Mutants of a minibinder designed against a sigma-70 region 4 protein

The target was an RNA polymerase sigma-70 region 4 domain-containing protein from Eubacteriales.

Target sequence: MTRQQMLDSYRKLVLAKQDAAHMMSADDHDAMFSQTLQAKAKSTLTAMNAPMRALLEEISDPRTFMIIQRYYVKGLTDQAIGREMNLTGARVNQIRLGYVRSLTNQAS

Starting binder sequence: SDEAERKEKLMIKYLEQLFKFVKKGRISLLTKEDREALGKAVANTDVETMAYYIKKLKKLDAEAEAREGQ

Binding was never measured; all structures and effects described here are a model's predictions.

The first mutant, I27T+L38K, ranked far worse than the starting design. Binder I27, in a loop, and L38, in helix 2, had both rested against target F33. Their replacements kept that contact, and the threonine added a hydrogen bond to target D30. Polar groups may be poor partners for the aromatic ring, although the loss could not be assigned to either mutation alone.

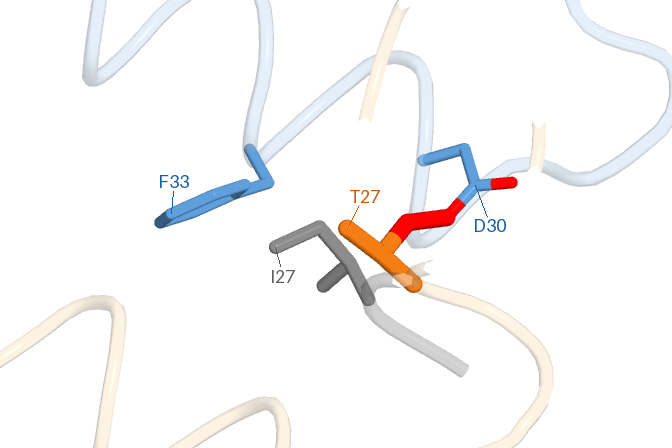
I27T, with the old side chain in gray, the new one in orange and target D30 and F33 in blue. Throughout, dashed lines are the polar contacts of just the one model drawn; some don't hold up in repeat predictions, and the text doesn't count them.

T49K, in helix 3, left the ranking about where it was. Neither threonine nor lysine made a lasting contact with the target, so the added charge presumably had little to act on.

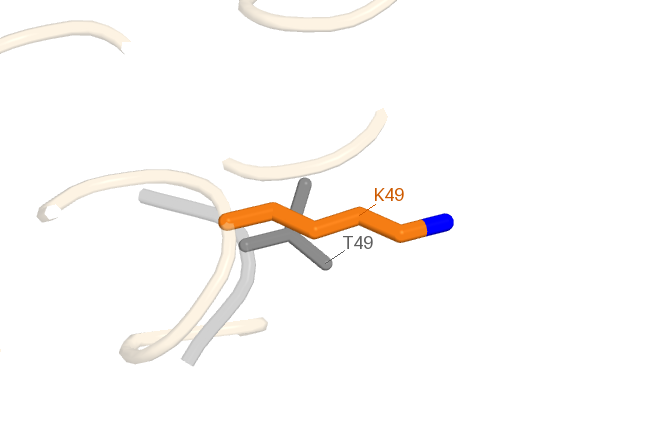
T49K, with no target residue near enough to be drawn.

With V22I, the binder was about as likely to bind as before, by the model. Both branched side chains reached target F33 from helix 1, suggesting that the extra carbon fitted but added little.

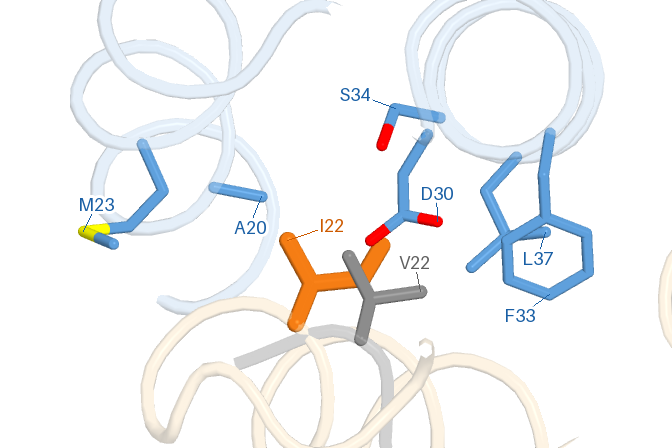
V22I beside target A20, M23, F33 and L37.

F19M ranked about the same as the starting design. The phenylalanine, in helix 1, had lain against target helix residues A16, K17, A20, L37, Q38 and A41. Methionine retained only A16 and L37, so a flexible nonpolar chain covering part of this patch appeared sufficient.

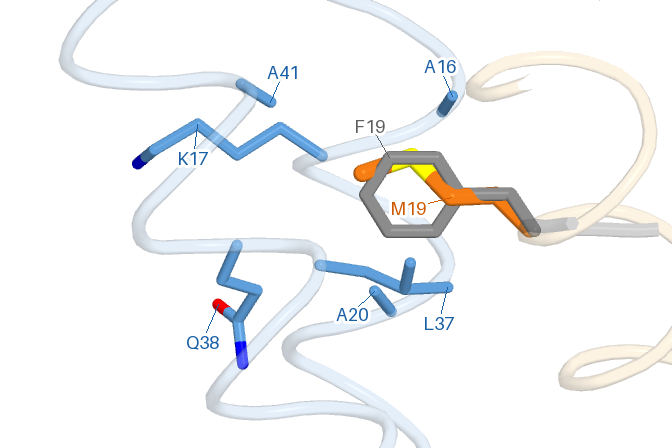
F19M among target A16, K17, A20, L37, Q38 and A41.

At the same position, F19E made binding less likely, by the model. Glutamate kept only the contact with target A16, and binder L15 lost its contact with target L13. Since methionine had been tolerated, the probable cost was placing a charge on a largely nonpolar surface.

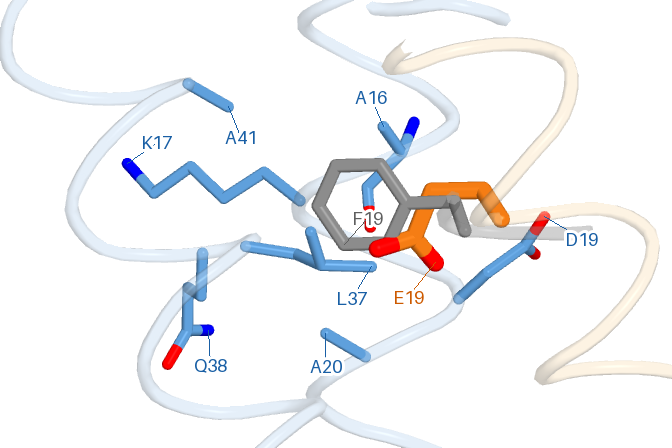
F19E with target A16, A20, L37 and neighboring residues.

The double mutant F19W+L38K ranked far worse. The original residues had covered the patch around target L37 and F33, but the model could not place the mutant reliably, leaving no new contacts to interpret. Its overlap with the first mutant cast suspicion on L38K without clearing the bulky tryptophan.

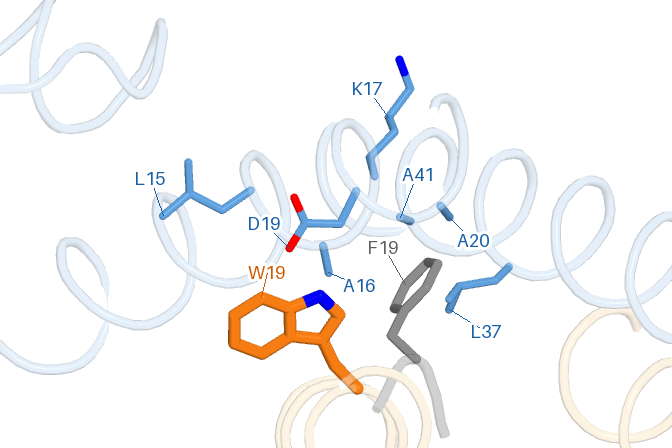
F19W with target A16, K17, A20, L37 and A41.

E5H, near the start of helix 1, made no appreciable difference to the ranking. Glutamate had formed a hydrogen bond to the backbone of target M1, whereas histidine only grazed that residue. The bond therefore seemed dispensable.

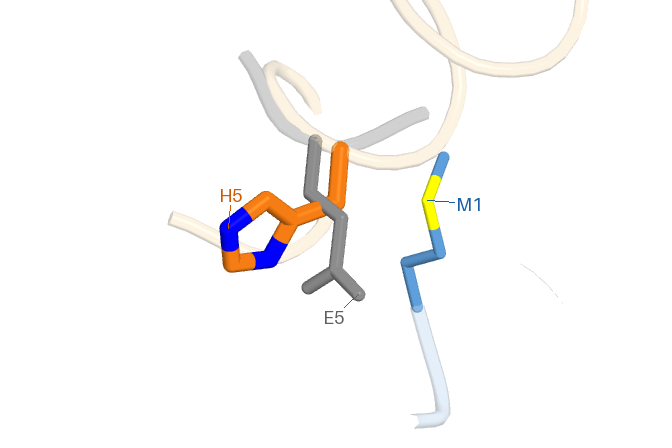
E5H next to target M1.

The L18W mutant was far less likely to bind, by the model. Like leucine, tryptophan contacted target F33 and L37 from helix 1. Elsewhere, binder M11 lost target T44 and binder I27 gained target D30. These shifts hinted that the large ring disturbed how the binder sat, although the local contacts did not explain the loss.

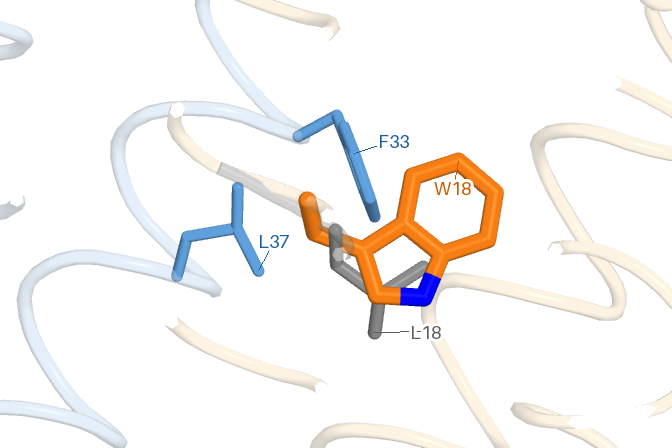
L18W beside target F33 and L37.

E5I ranked level with the starting design. It exchanged the hydrogen bond to the backbone of target M1 for a nonpolar contact with the same residue. Together with E5H, this suggested a position with little chemical preference.

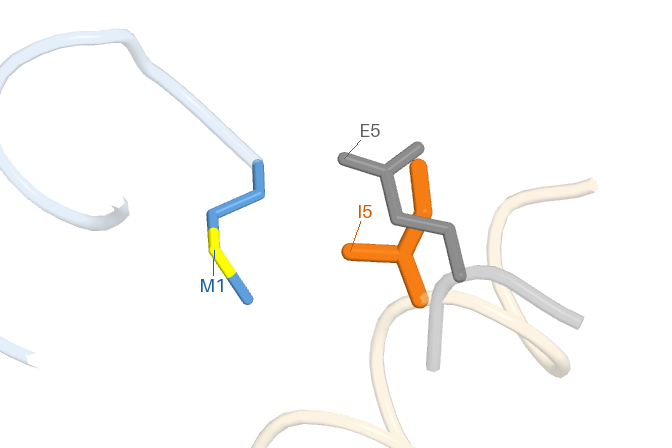
E5I next to target M1.

Combining F19Y+V42W made binding far less likely, by the model. Binder F19 had covered the patch around target A16, and binder V42, in helix 2, had nestled against target T36, L37 and K40. No dependable arrangement was predicted for the mutant. Crowding by tryptophan or burial of the tyrosine hydroxyl could have been responsible.

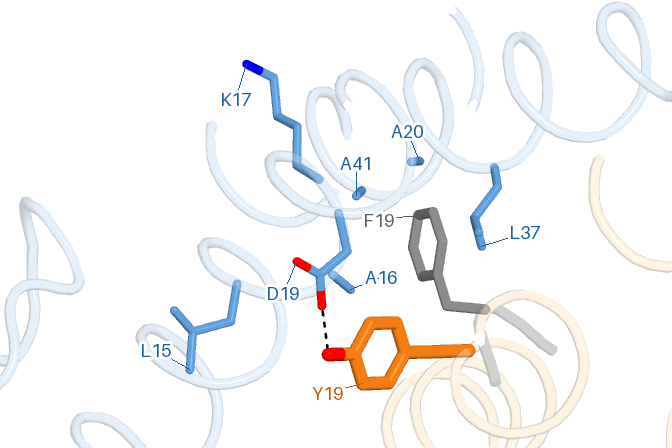
F19Y with target A16, K17, A20, L37 and A41.

I12S, in helix 1, ranked about the same. Isoleucine had leaned on target S9, L13 and T44, while the small serine only brushed S9 and L13, and binder M11 lost target T44. This packing apparently contributed little, and the starting design remained the best design so far.

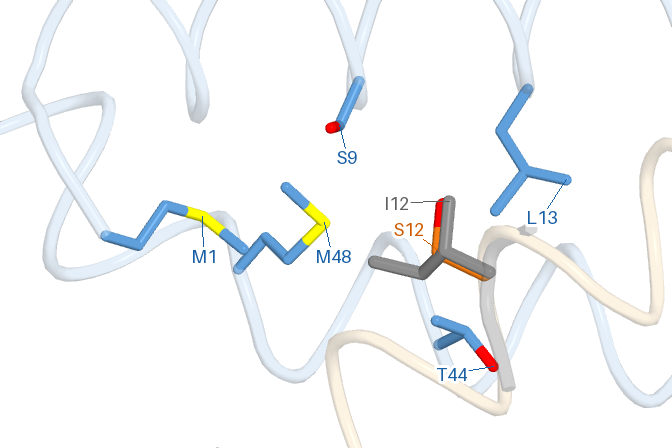
I12S among target M1, S9, L13, T44 and M48.

R35K, in helix 2, ranked better. Arginine had lain against target H29 and formed a hydrogen bond with it. Lysine stayed against H29 but traded that bond for salt bridges with target D27 and D30, while binder I27 also gained contact with D30. Because the charge was unchanged, the gain probably came from placing it better between the acidic side chains. R35K was carried forward.

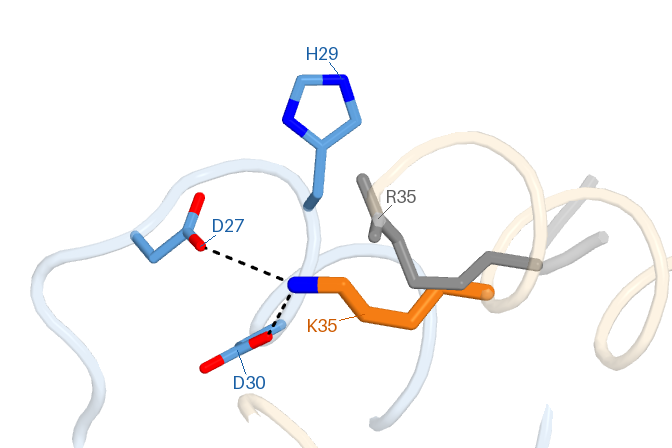
R35K with target D27, H29 and D30.

Adding G39Y, also in helix 2, gave a mutant that ranked far worse than the best design so far. Glycine had scarcely reached target F33 and T36, whereas tyrosine pressed against both and against target M32. However, binder I27 lost target D30, and the backbone of binder A43 lost its hydrogen bond to target K40. The ring may have wedged the surfaces apart.

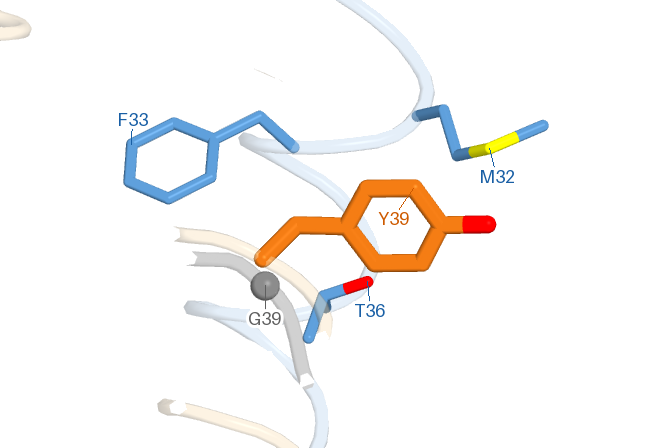
G39Y beside target M32, F33 and T36.

S28N+V42D was far less likely to bind, by the model. In the loop, asparagine turned a marginal contact with target D30 into a hydrogen bond. Aspartate gave up the valine's packing against target T36, L37 and K40, remaining only loosely near K40. Binder M11 also lost target K40 and T44, and binder L18 lost target F33. New contacts elsewhere evidently did not compensate, and the charge at position 42 was a plausible, unproven cause.

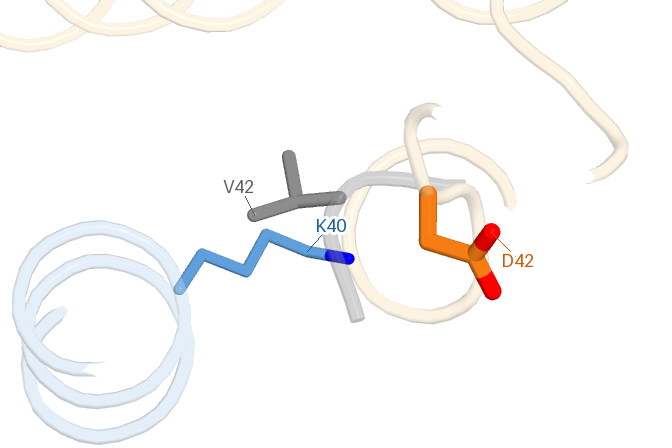
V42D near target K40, with the old binder superimposed on the new pose.

L15Q, in helix 1, ranked far better than the best design so far. Leucine had contacted target L13 and K40. Glutamine lay along target L37 and K40 and formed hydrogen bonds to target T44 and the backbone of target A41. Its amide probably satisfied polar groups that leucine could not, while its carbon stem preserved packing. Nearby, binder E16 gained a hydrogen bond to target S9, binder F19 reached target L13, and binder I12 lost both of those partners. L15Q was retained alongside R35K.

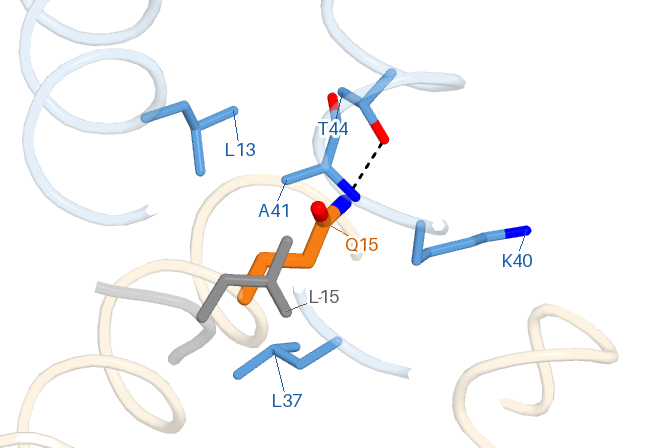
L15Q among target L13, L37, K40, A41 and T44.

With L38F, binding became far less likely, by the model. Both side chains met target F33 from helix 2, so the contacts offered no explanation. The rigid, larger ring may simply have fitted less well than leucine.

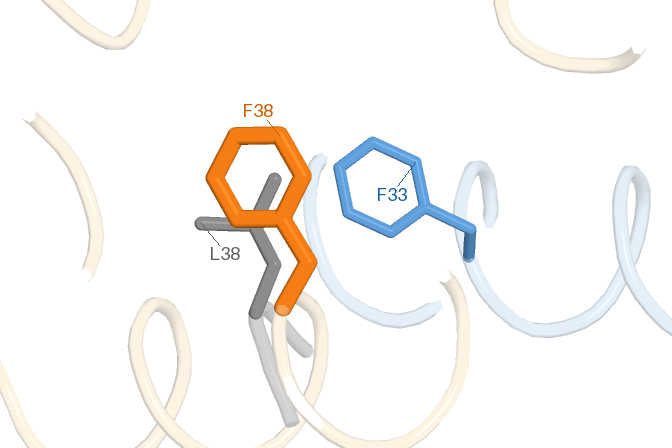
L38F beside target F33.

E36L left the ranking essentially unchanged. In helix 2, glutamate had skimmed target H29, and leucine only skimmed target H29 and M32. The position seemed too peripheral for a nonpolar side chain to help.

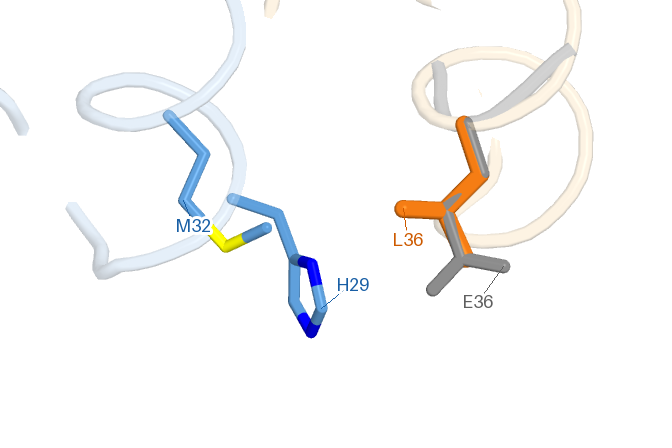
E36L near target H29 and M32.

V42D, introduced alone, ranked far worse. Valine had by now been in contact with target F33, T36, L37 and K40, and with aspartate the binder's placement became uncertain. This mutation was thus sufficient for a large loss without S28N, probably because a short, charged side chain suited the nonpolar site poorly despite the nearby lysine.

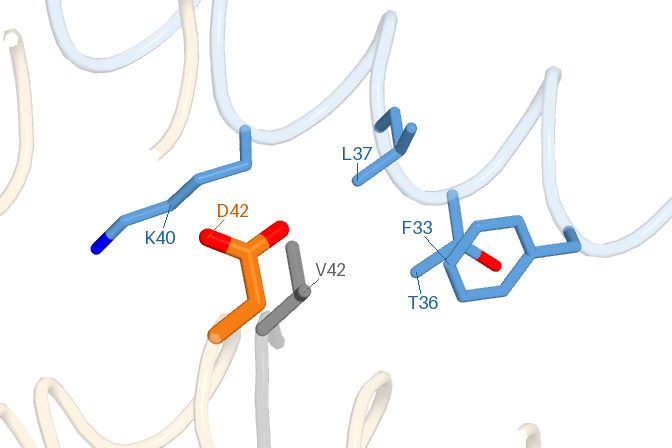
V42D with target F33, T36, L37 and K40.

E8F+E16L, both in helix 1, made the binder more likely to bind, by the model. Binder E8 had lacked a stable partner, whereas phenylalanine reached target M1, T44 and M48. At position 16, leucine gave up the hydrogen bond to target S9, kept target K12 and added target L13. Binder M11 also regained target T44. A broader nonpolar interface may explain the gain, but neither mutation was tested separately. Both were kept.

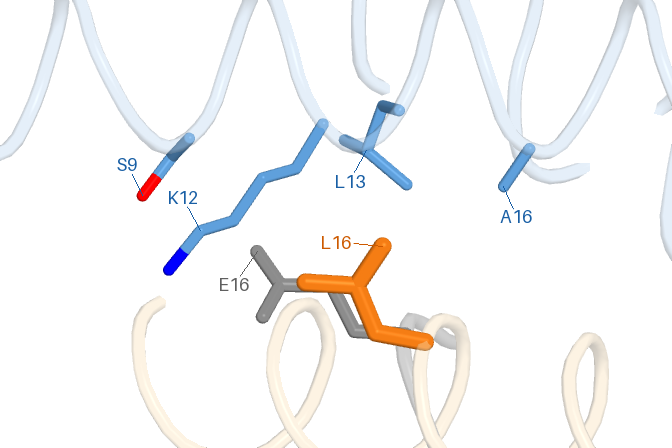
E16L with target S9, K12, L13 and A16.

The best design overall carried E8F+L15Q+E16L+R35K. It ranked far better than the starting design, and its interface was predicted with confidence.

Final binder sequence: SDEAERKFKLMIKYQLQLFKFVKKGRISLLTKEDKEALGKAVANTDVETMAYYIKKLKKLDAEAEAREGQ

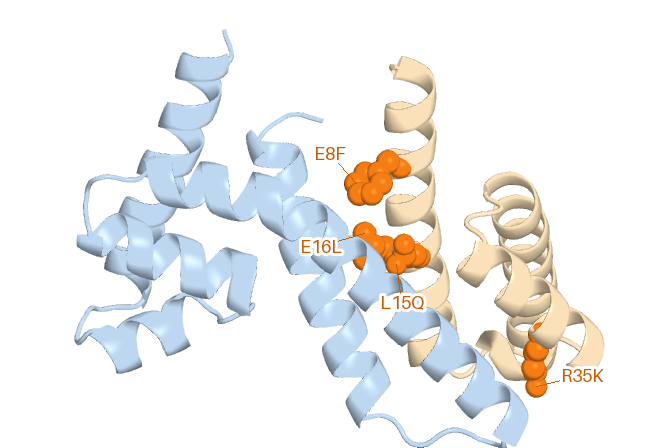
The final complex, with the target in pale blue, the binder in pale orange and side chains that differ from the start as orange spheres.

Overall, the predictions favored a closely fitted nonpolar core against target F33 and L37, supplied by binder L18, F19, L38 and V42, with methionine also tolerated at position 19. Around it they favored precisely placed polar groups: glutamine at binder position 15 for target T44 and the A41 backbone, and lysine at 35 for target D27 and D30. Binder F8 and L16 were favored as a pair, extending the packing toward target M48 and L13, while positions 5, 12, 22, 36 and 49 tolerated the substitutions tried. The predictions argued against acidic residues at binder positions 19 and 42, aromatic bulk at 18, 38 and 39 and, less certainly, lysine at 38.